The most distinctive residue of the site was a phenylalanine on a strand near the end of the target chain, the only aromatic side chain that the starting binder packed against. The target was the alpha subunit of transcription initiation factor IIF from Rhabditida, part of the machinery that starts transcription by RNA polymerase II, and the binder was a nanobody. All structures and outcomes below were computed by a predictive model; none was measured, and whether any of these designs binds is unknown.

Target sequence: MTPSASPAQPAINQDGLNEETVRRYLRRKPHTTKELLSKIKSKCGDMEKSEIVQKLAAILKRIEPHQFKQKHGKKEVLFFSLNNNLA

Starting nanobody: QVQLVESGGGLVQAGGSLRLSCAASGNVSLALQVGWYRQTPGSQRELVATIMGFSSSSAGNTNYVDSVKGRFTISGDNAKNTVYLQMSSLKPEDTAVYYCNLPLLDASTGEQYSYWGQGTQVTVSS

Co-folded model of the target and the binder:
């Protein structure tokens, strides 16, 4: 009756696509969705990119972070932040 | 493809009220925000209000520019994919073309594409 913990259950980084991980990034500095995706995708294993995008959008709607538009490269995009030093 | 259609503008006397609508068509499941902006000739578009609650699951997180706080209210109706701007205590300074804006995520890239409506004129006479 040893609970043989399955070491495989946390190994493929679905935890990288959770609300607290996104909150941690947004507390550090503002991010665009593209920047968030690049940080999260490496932790999501074999998940399809479209599923990652959909889950990120749902997470952002739950967090309800500060939002503002700013130039990023050649276009104006929406940034998300939980950092109070940024308006 | 997403299309936004604004309506509800018109001519109103100072102190009056109008309700603007922004109806979205197409798949808006990846929309993060709906915003109302306004523009007068010769000026840049100005943010008026935003809501994060276009979906049915949220009361939304709203923001307003200071000049409209207490007078304008943004709200959503997810069943109709529509966002409203209830405008009260209107002043001549509120005269502008009002535009609806929707940044949408591309499902394959996660990049944002911004959709704009054609605008609706609000004219407030003194």
């Amino acid at each position: 009756m040893t609970p043989s913990a399955s070491p495989a259950q946390p190994a493929i980084n679905q935890d990288g696509l959770n609300e607290e991980t996104v909150r941690r990034y947004l507390r550090r500095k503002p991010h665009t969705t593209k920047e968030l995706l690049s940080k999260i995708k490496s932790k999501c294993g074999d998940m399809e990119k479209s599923e990652i995008v959909q889950k990120l959008a749902a997470i952002l709607k739950r967090i309800e972070p500060h939002q503002f538009k700013q130039k990023h490269g050649k276009k104006e995009v929406l940034f998300f932040s939980l950092n109070n030093n940024l308006a | 493809q997403v299309q936004l259609v604004e309506s509800g503008g018109g001519l109103v006397q100072a102190g009056g009220s109008l309700r603007l609508s922004c109806a979205a068509s197409g798949n808006v499941s990846l929309a993060l925000q709906v915003g109302w902006y306004r523009q007068t000739p010769g000026s840049q578009r100005e943010l008026v209000a935003t809501i994060m609650g276009f979906s049915s699951s949220s009361a939304g997180n709203t923001n307003y520019v200071d000049s409209v706080k207490g007078r304008f209210t943004i709200s959503g109706d997810n069943a109709k994919n529509t966002v409203y701007l209830q405008m009260s205590s209107l002043k001549p300074e509120d005269t502008a073309v009002y535009y609806c804006n929707l940044p949408l995520l591309d499902a394959s890239t996660g990049e944002q594409y911004s959709y704009w409506g054609q605008g609706t004129q609000v004219t407030v006479s003194s």

Residues are numbered sequentially along each chain as shown, not by an antibody scheme. The phenylalanine is F80. Around it the target offered a greasy patch formed by V53, A57 and L60 on helices and V77 and L78 on strands, ringed by the lysines K34, K49, K61 and K69. In the starting model, the binder's CDR1 covered the centre: L30 packed against V53 and Q54, L32 against A57 and F80, and Q33 hydrogen-bonded to Q67 while resting on L78. The backbone of S29 hydrogen-bonded to K61. From CDR2, M52 lay over L60, K61, E64 and P65. In CDR3, L105 packed against T33 and V53, E111 formed a salt bridge with K34, Q112 sat on V77 and L78, and N101 hydrogen-bonded to K69. This design was the first reference.

The first round made two CDR1 swaps, A31I and L32R, and the modelled interface deteriorated greatly. A31 had only grazed the target's K61, while L32 had packed against A57 and F80. With both changed, the model no longer placed the binder with confidence, so no new contacts can be read. A likely factor was the positive charge of R32 in a greasy pocket close to K61, but the two swaps were not separated. The reference stayed as it was.

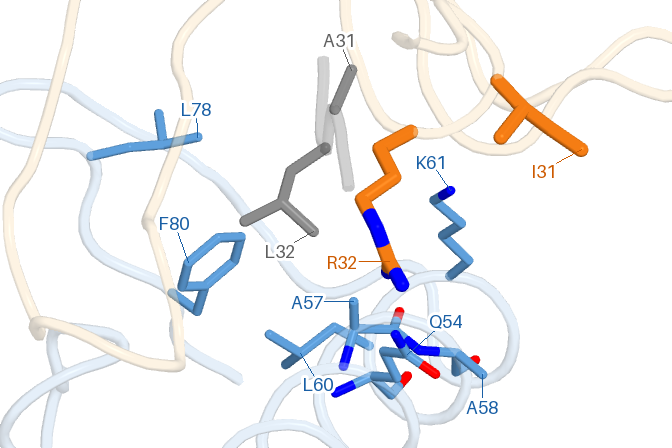
Close-up of A31I and L32R laid onto the earlier design's pose, with old side chains gray, new ones orange and the target's Q54, A57, A58, L60, K61, L78 and F80 blue. Throughout, dashed lines are the polar contacts of just the one model drawn; the discussion ignores those that don't recur across predictions.

Two CDR3 swaps followed, Q112E and S114N, and the modelled interface improved. E112 kept the side-chain hydrogen bond to the backbone of L78, though it gave up Q112's packing on V77 and L78. N114 hydrogen-bonded to K69, which S114 had scarcely reached. Elsewhere, L32 gained L60, Q33 packed on Q67 and M52 reached F80, while M52 lost K61 and the backbone of G110 lost its hydrogen bond to T33. The longer polar side chain at 114 probably suited the lysine, but the gain belongs to the pair. Both swaps were carried forward into the new reference.

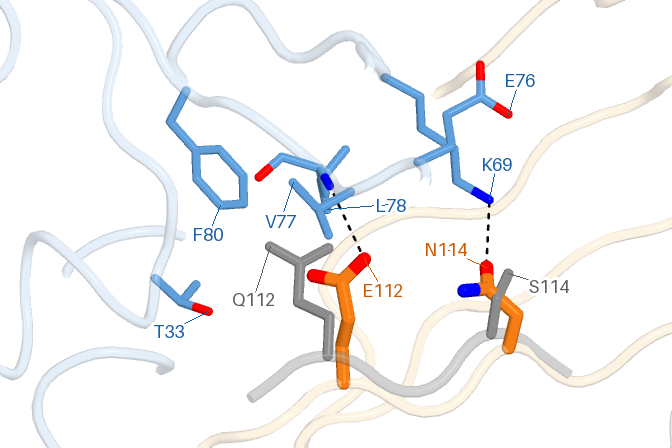
Close-up of Q112E and S114N, with the target's T33, K69, E76, V77, L78 and F80.

In the third round, S29D and A31S were made together in CDR1, and the modelled interface deteriorated greatly. The backbone of S29 had been hydrogen-bonded to K61, and A31 lay at the edge of the same lysine. No dependable placement remained after the swaps. An acid near a lysine might have been expected to help, so the contacts do not explain the result, nor do they show which swap was responsible. The reference was kept.

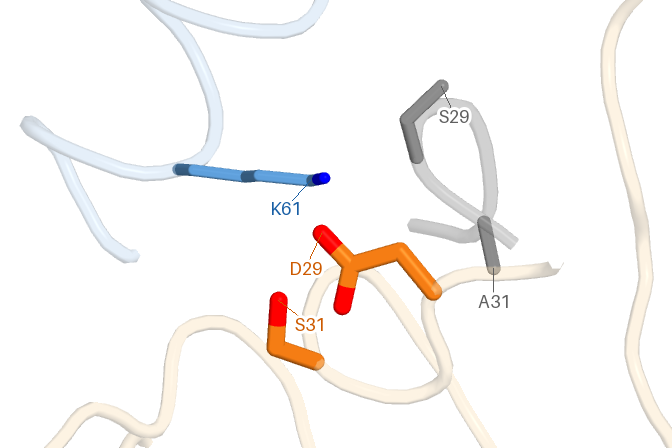
Close-up of S29D and A31S laid onto the earlier design's pose, with the target's K61.

A31P was then tried alone, and again the modelled interface deteriorated greatly. The alanine had made little contact of its own, only brushing K61, yet its replacement left the binder without a confident position. Proline restricts the backbone, which may have disturbed the CDR1 loop that carries S29, L30, L32 and Q33. The reference did not change.

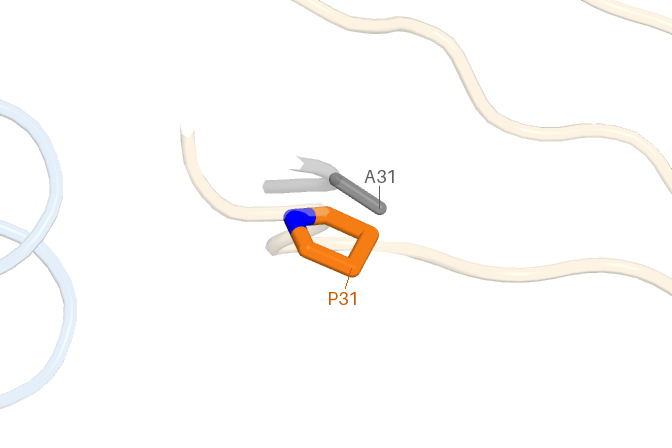
Close-up of A31P, with no target residue close enough to be drawn.

With P103Y, in CDR3, the modelled interface was about level with the reference. P103 had sat at the margin of K69 and L78; Y103 packed against L78 and its side chain hydrogen-bonded to that residue's backbone. M52 also regained K61. Against this, L32 lost its packing on L60 and K61, and Q33 lost its packing on Q67. The new contacts were probably offset by those given up. P103 was retained.

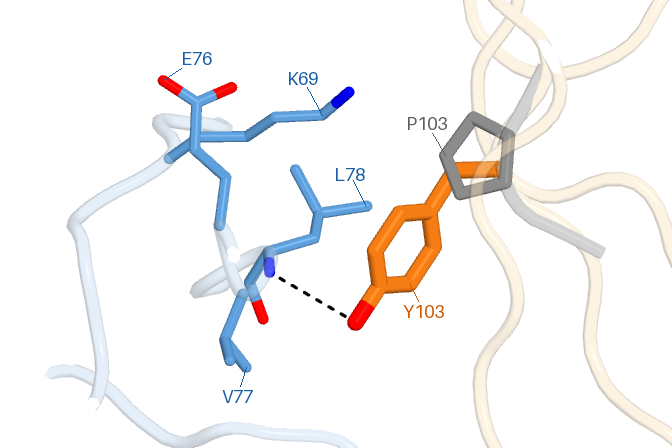
Close-up of P103Y, with the target's K69, E76, V77 and L78.

The sixth round combined L30Q in CDR1 with T50Y in CDR2, and the modelled interface deteriorated greatly. L30 had packed on Q54; Q30 lay against V53 instead. T50 had hydrogen-bonded to Q67, whereas Y50 packed on Q67 and F68 and its side chain hydrogen-bonded to the backbone of K69. The backbone of A31 gained a hydrogen bond to K61 and A107 touched S50, but Q33 lost both its contacts with Q67, and N101 lost its hydrogen bond to K69. Those polar losses plausibly outweighed the gains, though neither swap can be blamed alone. The reference stood.

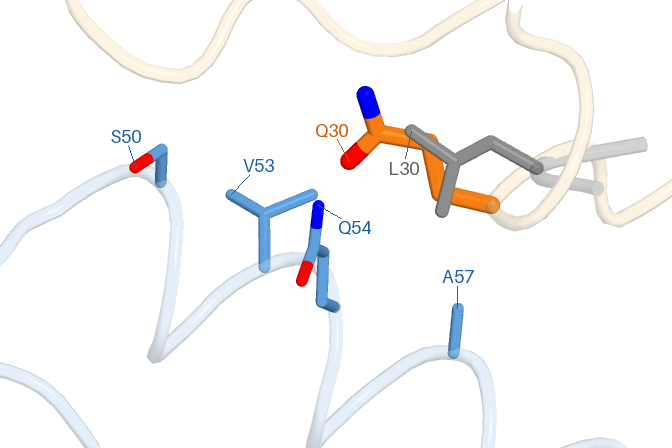
Close-up of L30Q, with the target's S50, V53, Q54 and A57.

Q33E changed a single CDR1 residue, and the modelled interface deteriorated greatly. Q33 had hydrogen-bonded to Q67 and packed on both Q67 and L78. E33 is nearly the same size but negatively charged, and with it the model found no placement it could trust. Since shape hardly changed, the added charge is the likeliest cause: this spot seems to want a neutral amide. Q33 stayed.

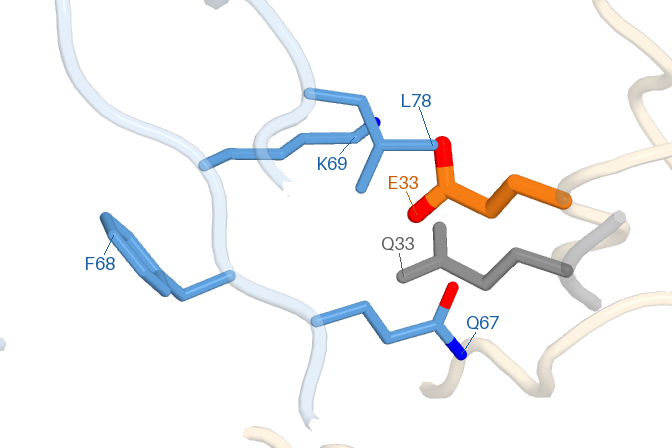
Close-up of Q33E, with the target's Q67, F68, K69 and L78.

S29I was paired with T50S, and the modelled interface deteriorated greatly. In the reference, the backbone of S29 hydrogen-bonded to K61 and the side chain of T50 hydrogen-bonded to Q67. Neither contact could be traced afterwards, because the binder was no longer confidently positioned. Serine at 50 keeps a hydroxyl, so the bulky, greasy isoleucine at 29 is the more suspect of the two, but the round did not isolate it. Nothing was carried forward.

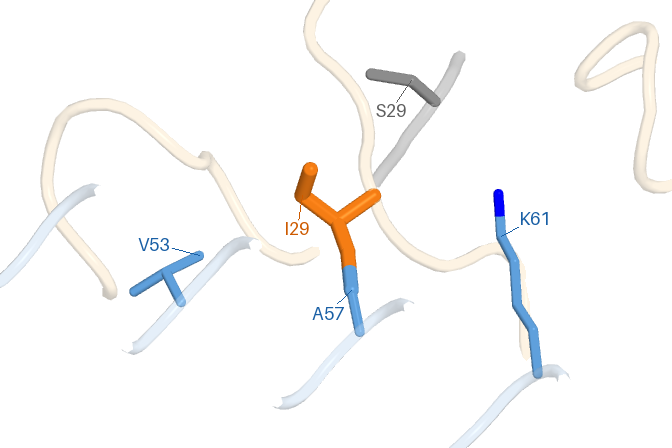
Close-up of S29I, with the target's V53, A57 and K61.

Tryptophan was placed at two positions at once, L32W and E112W, and the modelled interface deteriorated greatly. L32 had packed snugly among A57, L60, K61 and F80, and the side chain of E112 had hydrogen-bonded to the backbone of L78. With both replaced, the pose became unreliable. Tryptophan is much larger than leucine and probably crowded the pocket, while at 112 it also removed the acid; which mattered more is unknown. The reference remained in place.

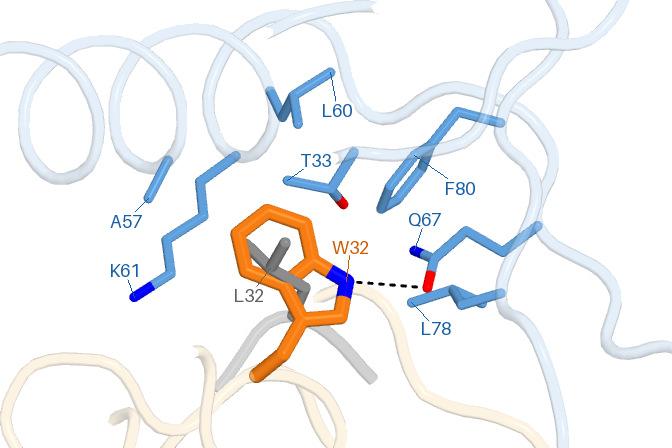
Close-up of L32W, with the target's T33, A57, L60, K61, Q67, L78 and F80.

A31N returned to the middle of CDR1, and the modelled interface deteriorated greatly. Asparagine is polar and could in principle have approached K61, which A31 only skirted, but the model gave no confident arrangement in which to see such a contact. Its greater size at a tight point in the loop is a possible reason. A31 was kept.

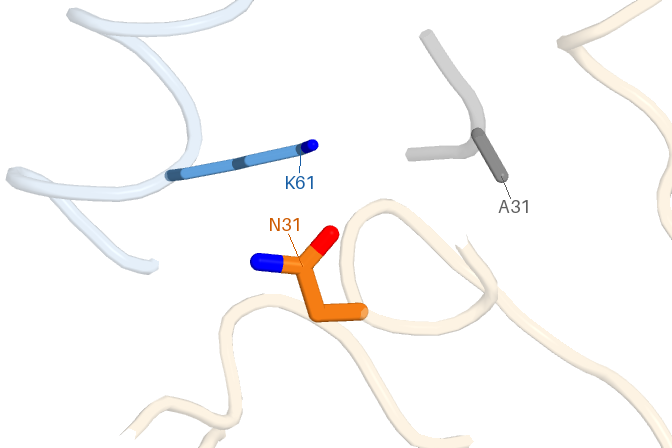
Close-up of A31N laid onto the earlier design's pose, with the target's K61.

N114Q lengthened a CDR3 side chain by one carbon, and the modelled interface was essentially unchanged. N114 had hydrogen-bonded to K69, and Q114 did the same; P103 also settled against L78. Both side chains carry the same amide group, which probably accounts for the even result. The reference kept N114.

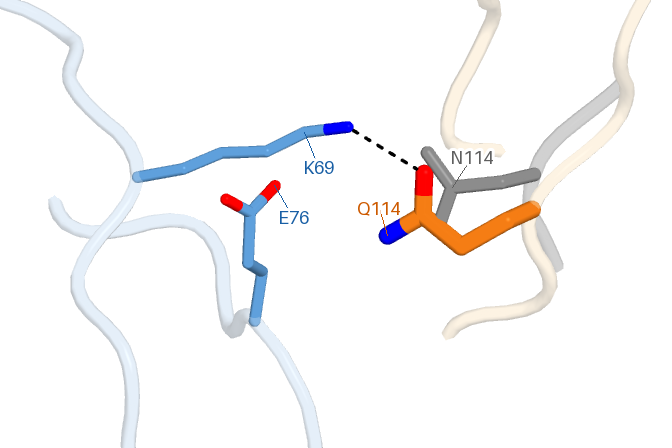
Close-up of N114Q, with the target's K69 and E76.

N114L tested the same position with a greasy side chain, and the modelled interface deteriorated. The hydrogen bond to K69 disappeared, and L114 found no lasting contact with the target in its place. Leucine cannot hydrogen-bond through its side chain, which fits the loss beside a charged lysine. N114 was retained.

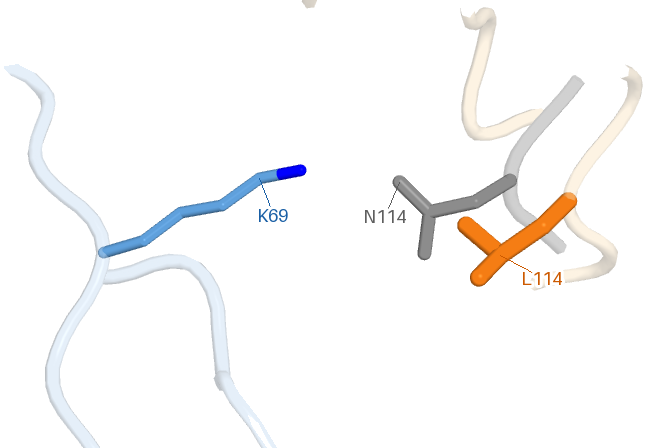
Close-up of N114L, with the target's K69.

L105K put a lysine into CDR3, and the modelled interface deteriorated greatly. L105 had packed against T33 and V53, anchoring the loop to the helices. K105 gave no trustworthy pose. A positive charge probably fitted poorly against greasy V53, with the target's own K34 beside T33. The leucine stayed in the reference.

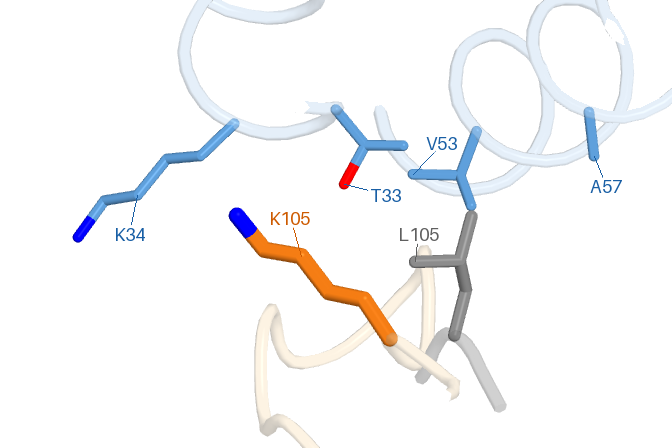
Close-up of L105K laid onto the earlier design's pose, with the target's T33, K34, V53 and A57.

S29T and L32I were conservative CDR1 swaps made together, and the modelled interface held about level. The backbone of T29 kept the hydrogen bond to K61. I32 still packed on A57, K61 and F80, exchanging L60 for L78. The binder's N61 gained a hydrogen bond to E64, and the backbone of G110 regained one to T33. The similar size and character of the new side chains may explain why so little changed, although the additional contacts brought no predicted advantage. Neither swap was adopted.

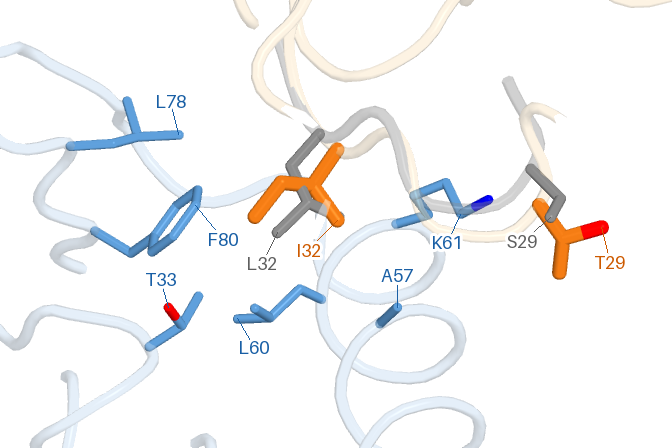
Close-up of S29T and L32I, with the target's T33, A57, L60, K61, L78 and F80.

A31M offered a long, flexible, greasy side chain, and the modelled interface deteriorated greatly. As before, the alanine had merely neared K61, and its replacement cost the binder its confident position. Here too, extra bulk is the simplest suspect. The reference was left alone.

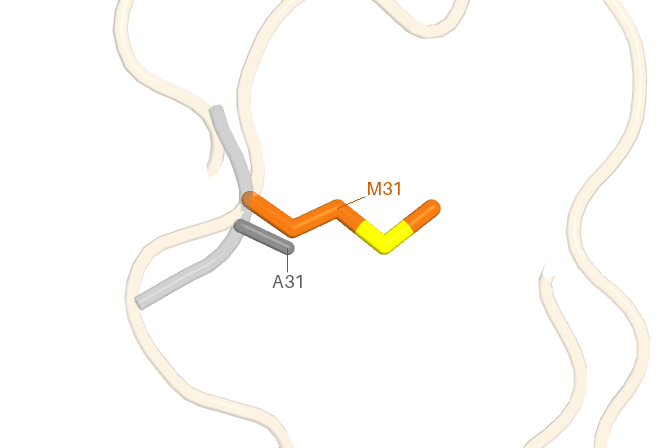
Close-up of A31M, with no target residue close enough to be drawn.

V28N lay at the start of the same loop, and the modelled interface deteriorated greatly. V28 had made only marginal contact with K61, and no reliable pose survived the swap. The direct contacts do not explain so large a drop; a greasy side chain may matter here to the loop itself rather than to the target. V28 stayed.

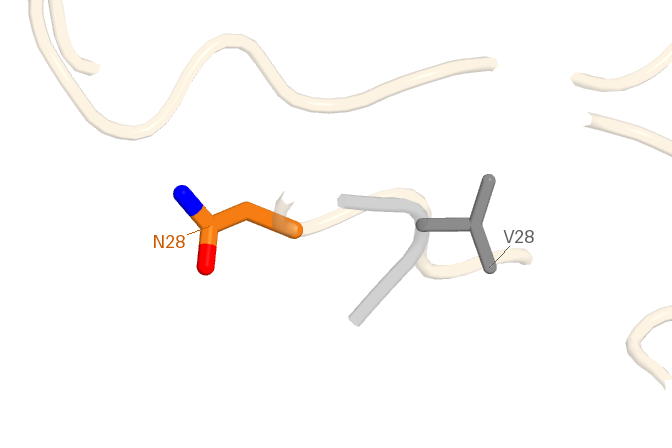
Close-up of V28N laid onto the earlier design's pose, with no target residue close enough to be drawn.

A107L and T109D altered CDR3 together, and the modelled interface deteriorated. L107 packed on S50, V53 and Q54, where A107 had only grazed K49, S50 and V53. Meanwhile, the backbone of T109 had hydrogen-bonded to K49, and D109 lost that bond, staying only at the lysine's fringe. The lost hydrogen bond may have outweighed the added packing, but the swaps were not tested apart. Neither was kept.

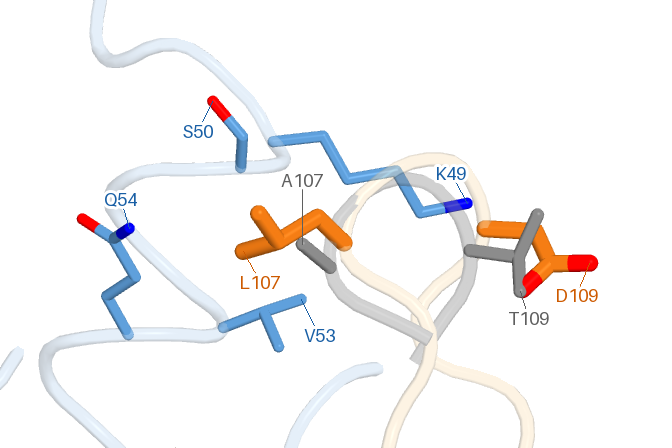
Close-up of A107L and T109D, with the target's K49, S50, V53 and Q54.

I51T, in CDR2, left the modelled interface about where it was. I51 had lain at the outskirts of Q67, and T51 did likewise. A residue with so little contact probably had little to lose, even when a greasy side chain became a polar one. The reference retained I51.

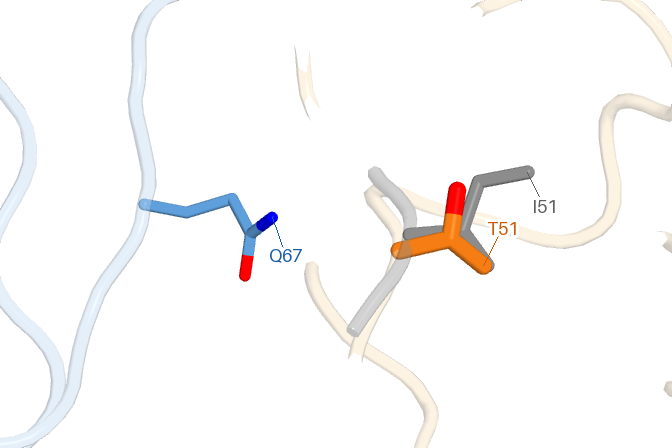
Close-up of I51T, with the target's Q67.

A107E placed an acid where the alanine had been, and the modelled interface improved. E107 packed on S50, and E112 added packing on L78 to its hydrogen bond with that residue's backbone. The negative charge may suit a neighbourhood that includes K49, although no salt bridge to that lysine appeared in the model. The swap was carried forward.

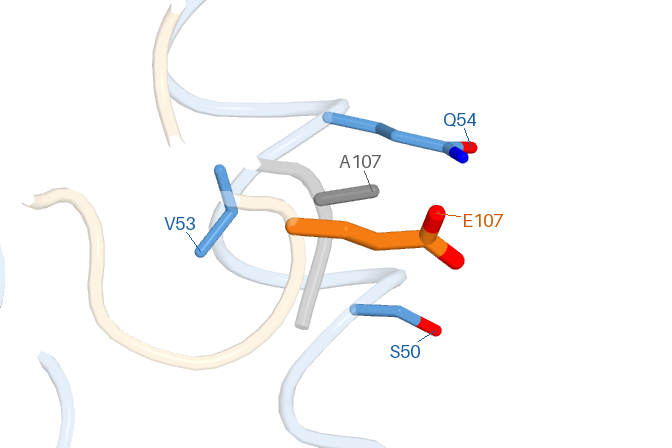
Close-up of A107E, with the target's S50, V53 and Q54.

The overall best design was therefore the one carrying Q112E, S114N and A107E. Its modelled interface was better than that of the starting nanobody, and the model held it with moderate confidence.

Best design: QVQLVESGGGLVQAGGSLRLSCAASGNVSLALQVGWYRQTPGSQRELVATIMGFSSSSAGNTNYVDSVKGRFTISGDNAKNTVYLQMSSLKPEDTAVYYCNLPLLDESTGEEYNYWGQGTQVTVSS

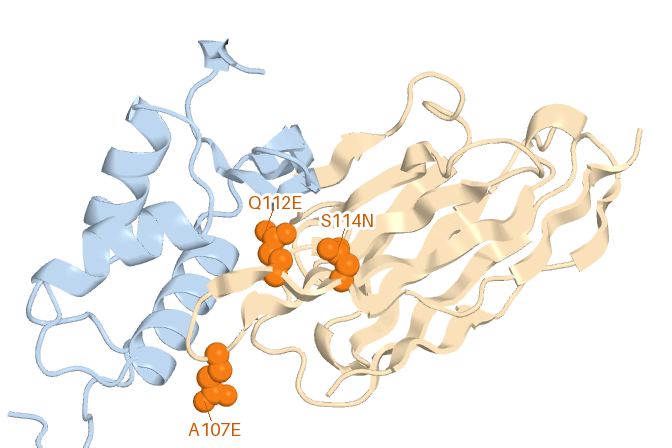
The whole final complex, with the target pale blue, the binder pale orange and the changed side chains at 107, 112 and 114 shown as orange spheres.

Taken together, the predictions favored a binder that filled the greasy centre of this site and met its rim with polar or acidic groups. At the centre, position 32 needed a medium-sized greasy side chain against A57, K61 and F80: leucine and isoleucine both served, while arginine and tryptophan appeared only in failed pairs. Position 105 needed a greasy residue against T33 and V53, and lysine there was costly by itself. L30, beside V53 and Q54, is best left greasy, though its only replacement was tested alongside another swap.

CDR1 tolerated little. Position 31 favored alanine: proline, asparagine and methionine each failed alone, and isoleucine and serine failed in company. V28 was also best kept. Position 29 seemed to accept a small hydroxyl residue, serine or threonine, whose backbone met K61. Position 33 called for a neutral glutamine facing Q67 and L78, not glutamate.

Around the rim, position 114 favored an amide, asparagine or glutamine, that could hydrogen-bond to K69, and leucine there was worse. Glutamate at 107, near S50, was favored on its own evidence; glutamate at 112, bonded to the backbone of L78, was favored only as part of a pair. E111, in its salt bridge with K34, was never varied and is sensibly preserved. Positions 51 and 103 allowed more freedom but offered no predicted gain. What the predictions advised against was positive charge in the greasy centre, bulk at position 31, and the loss of polar contacts to Q67 and K69 in exchange for new packing.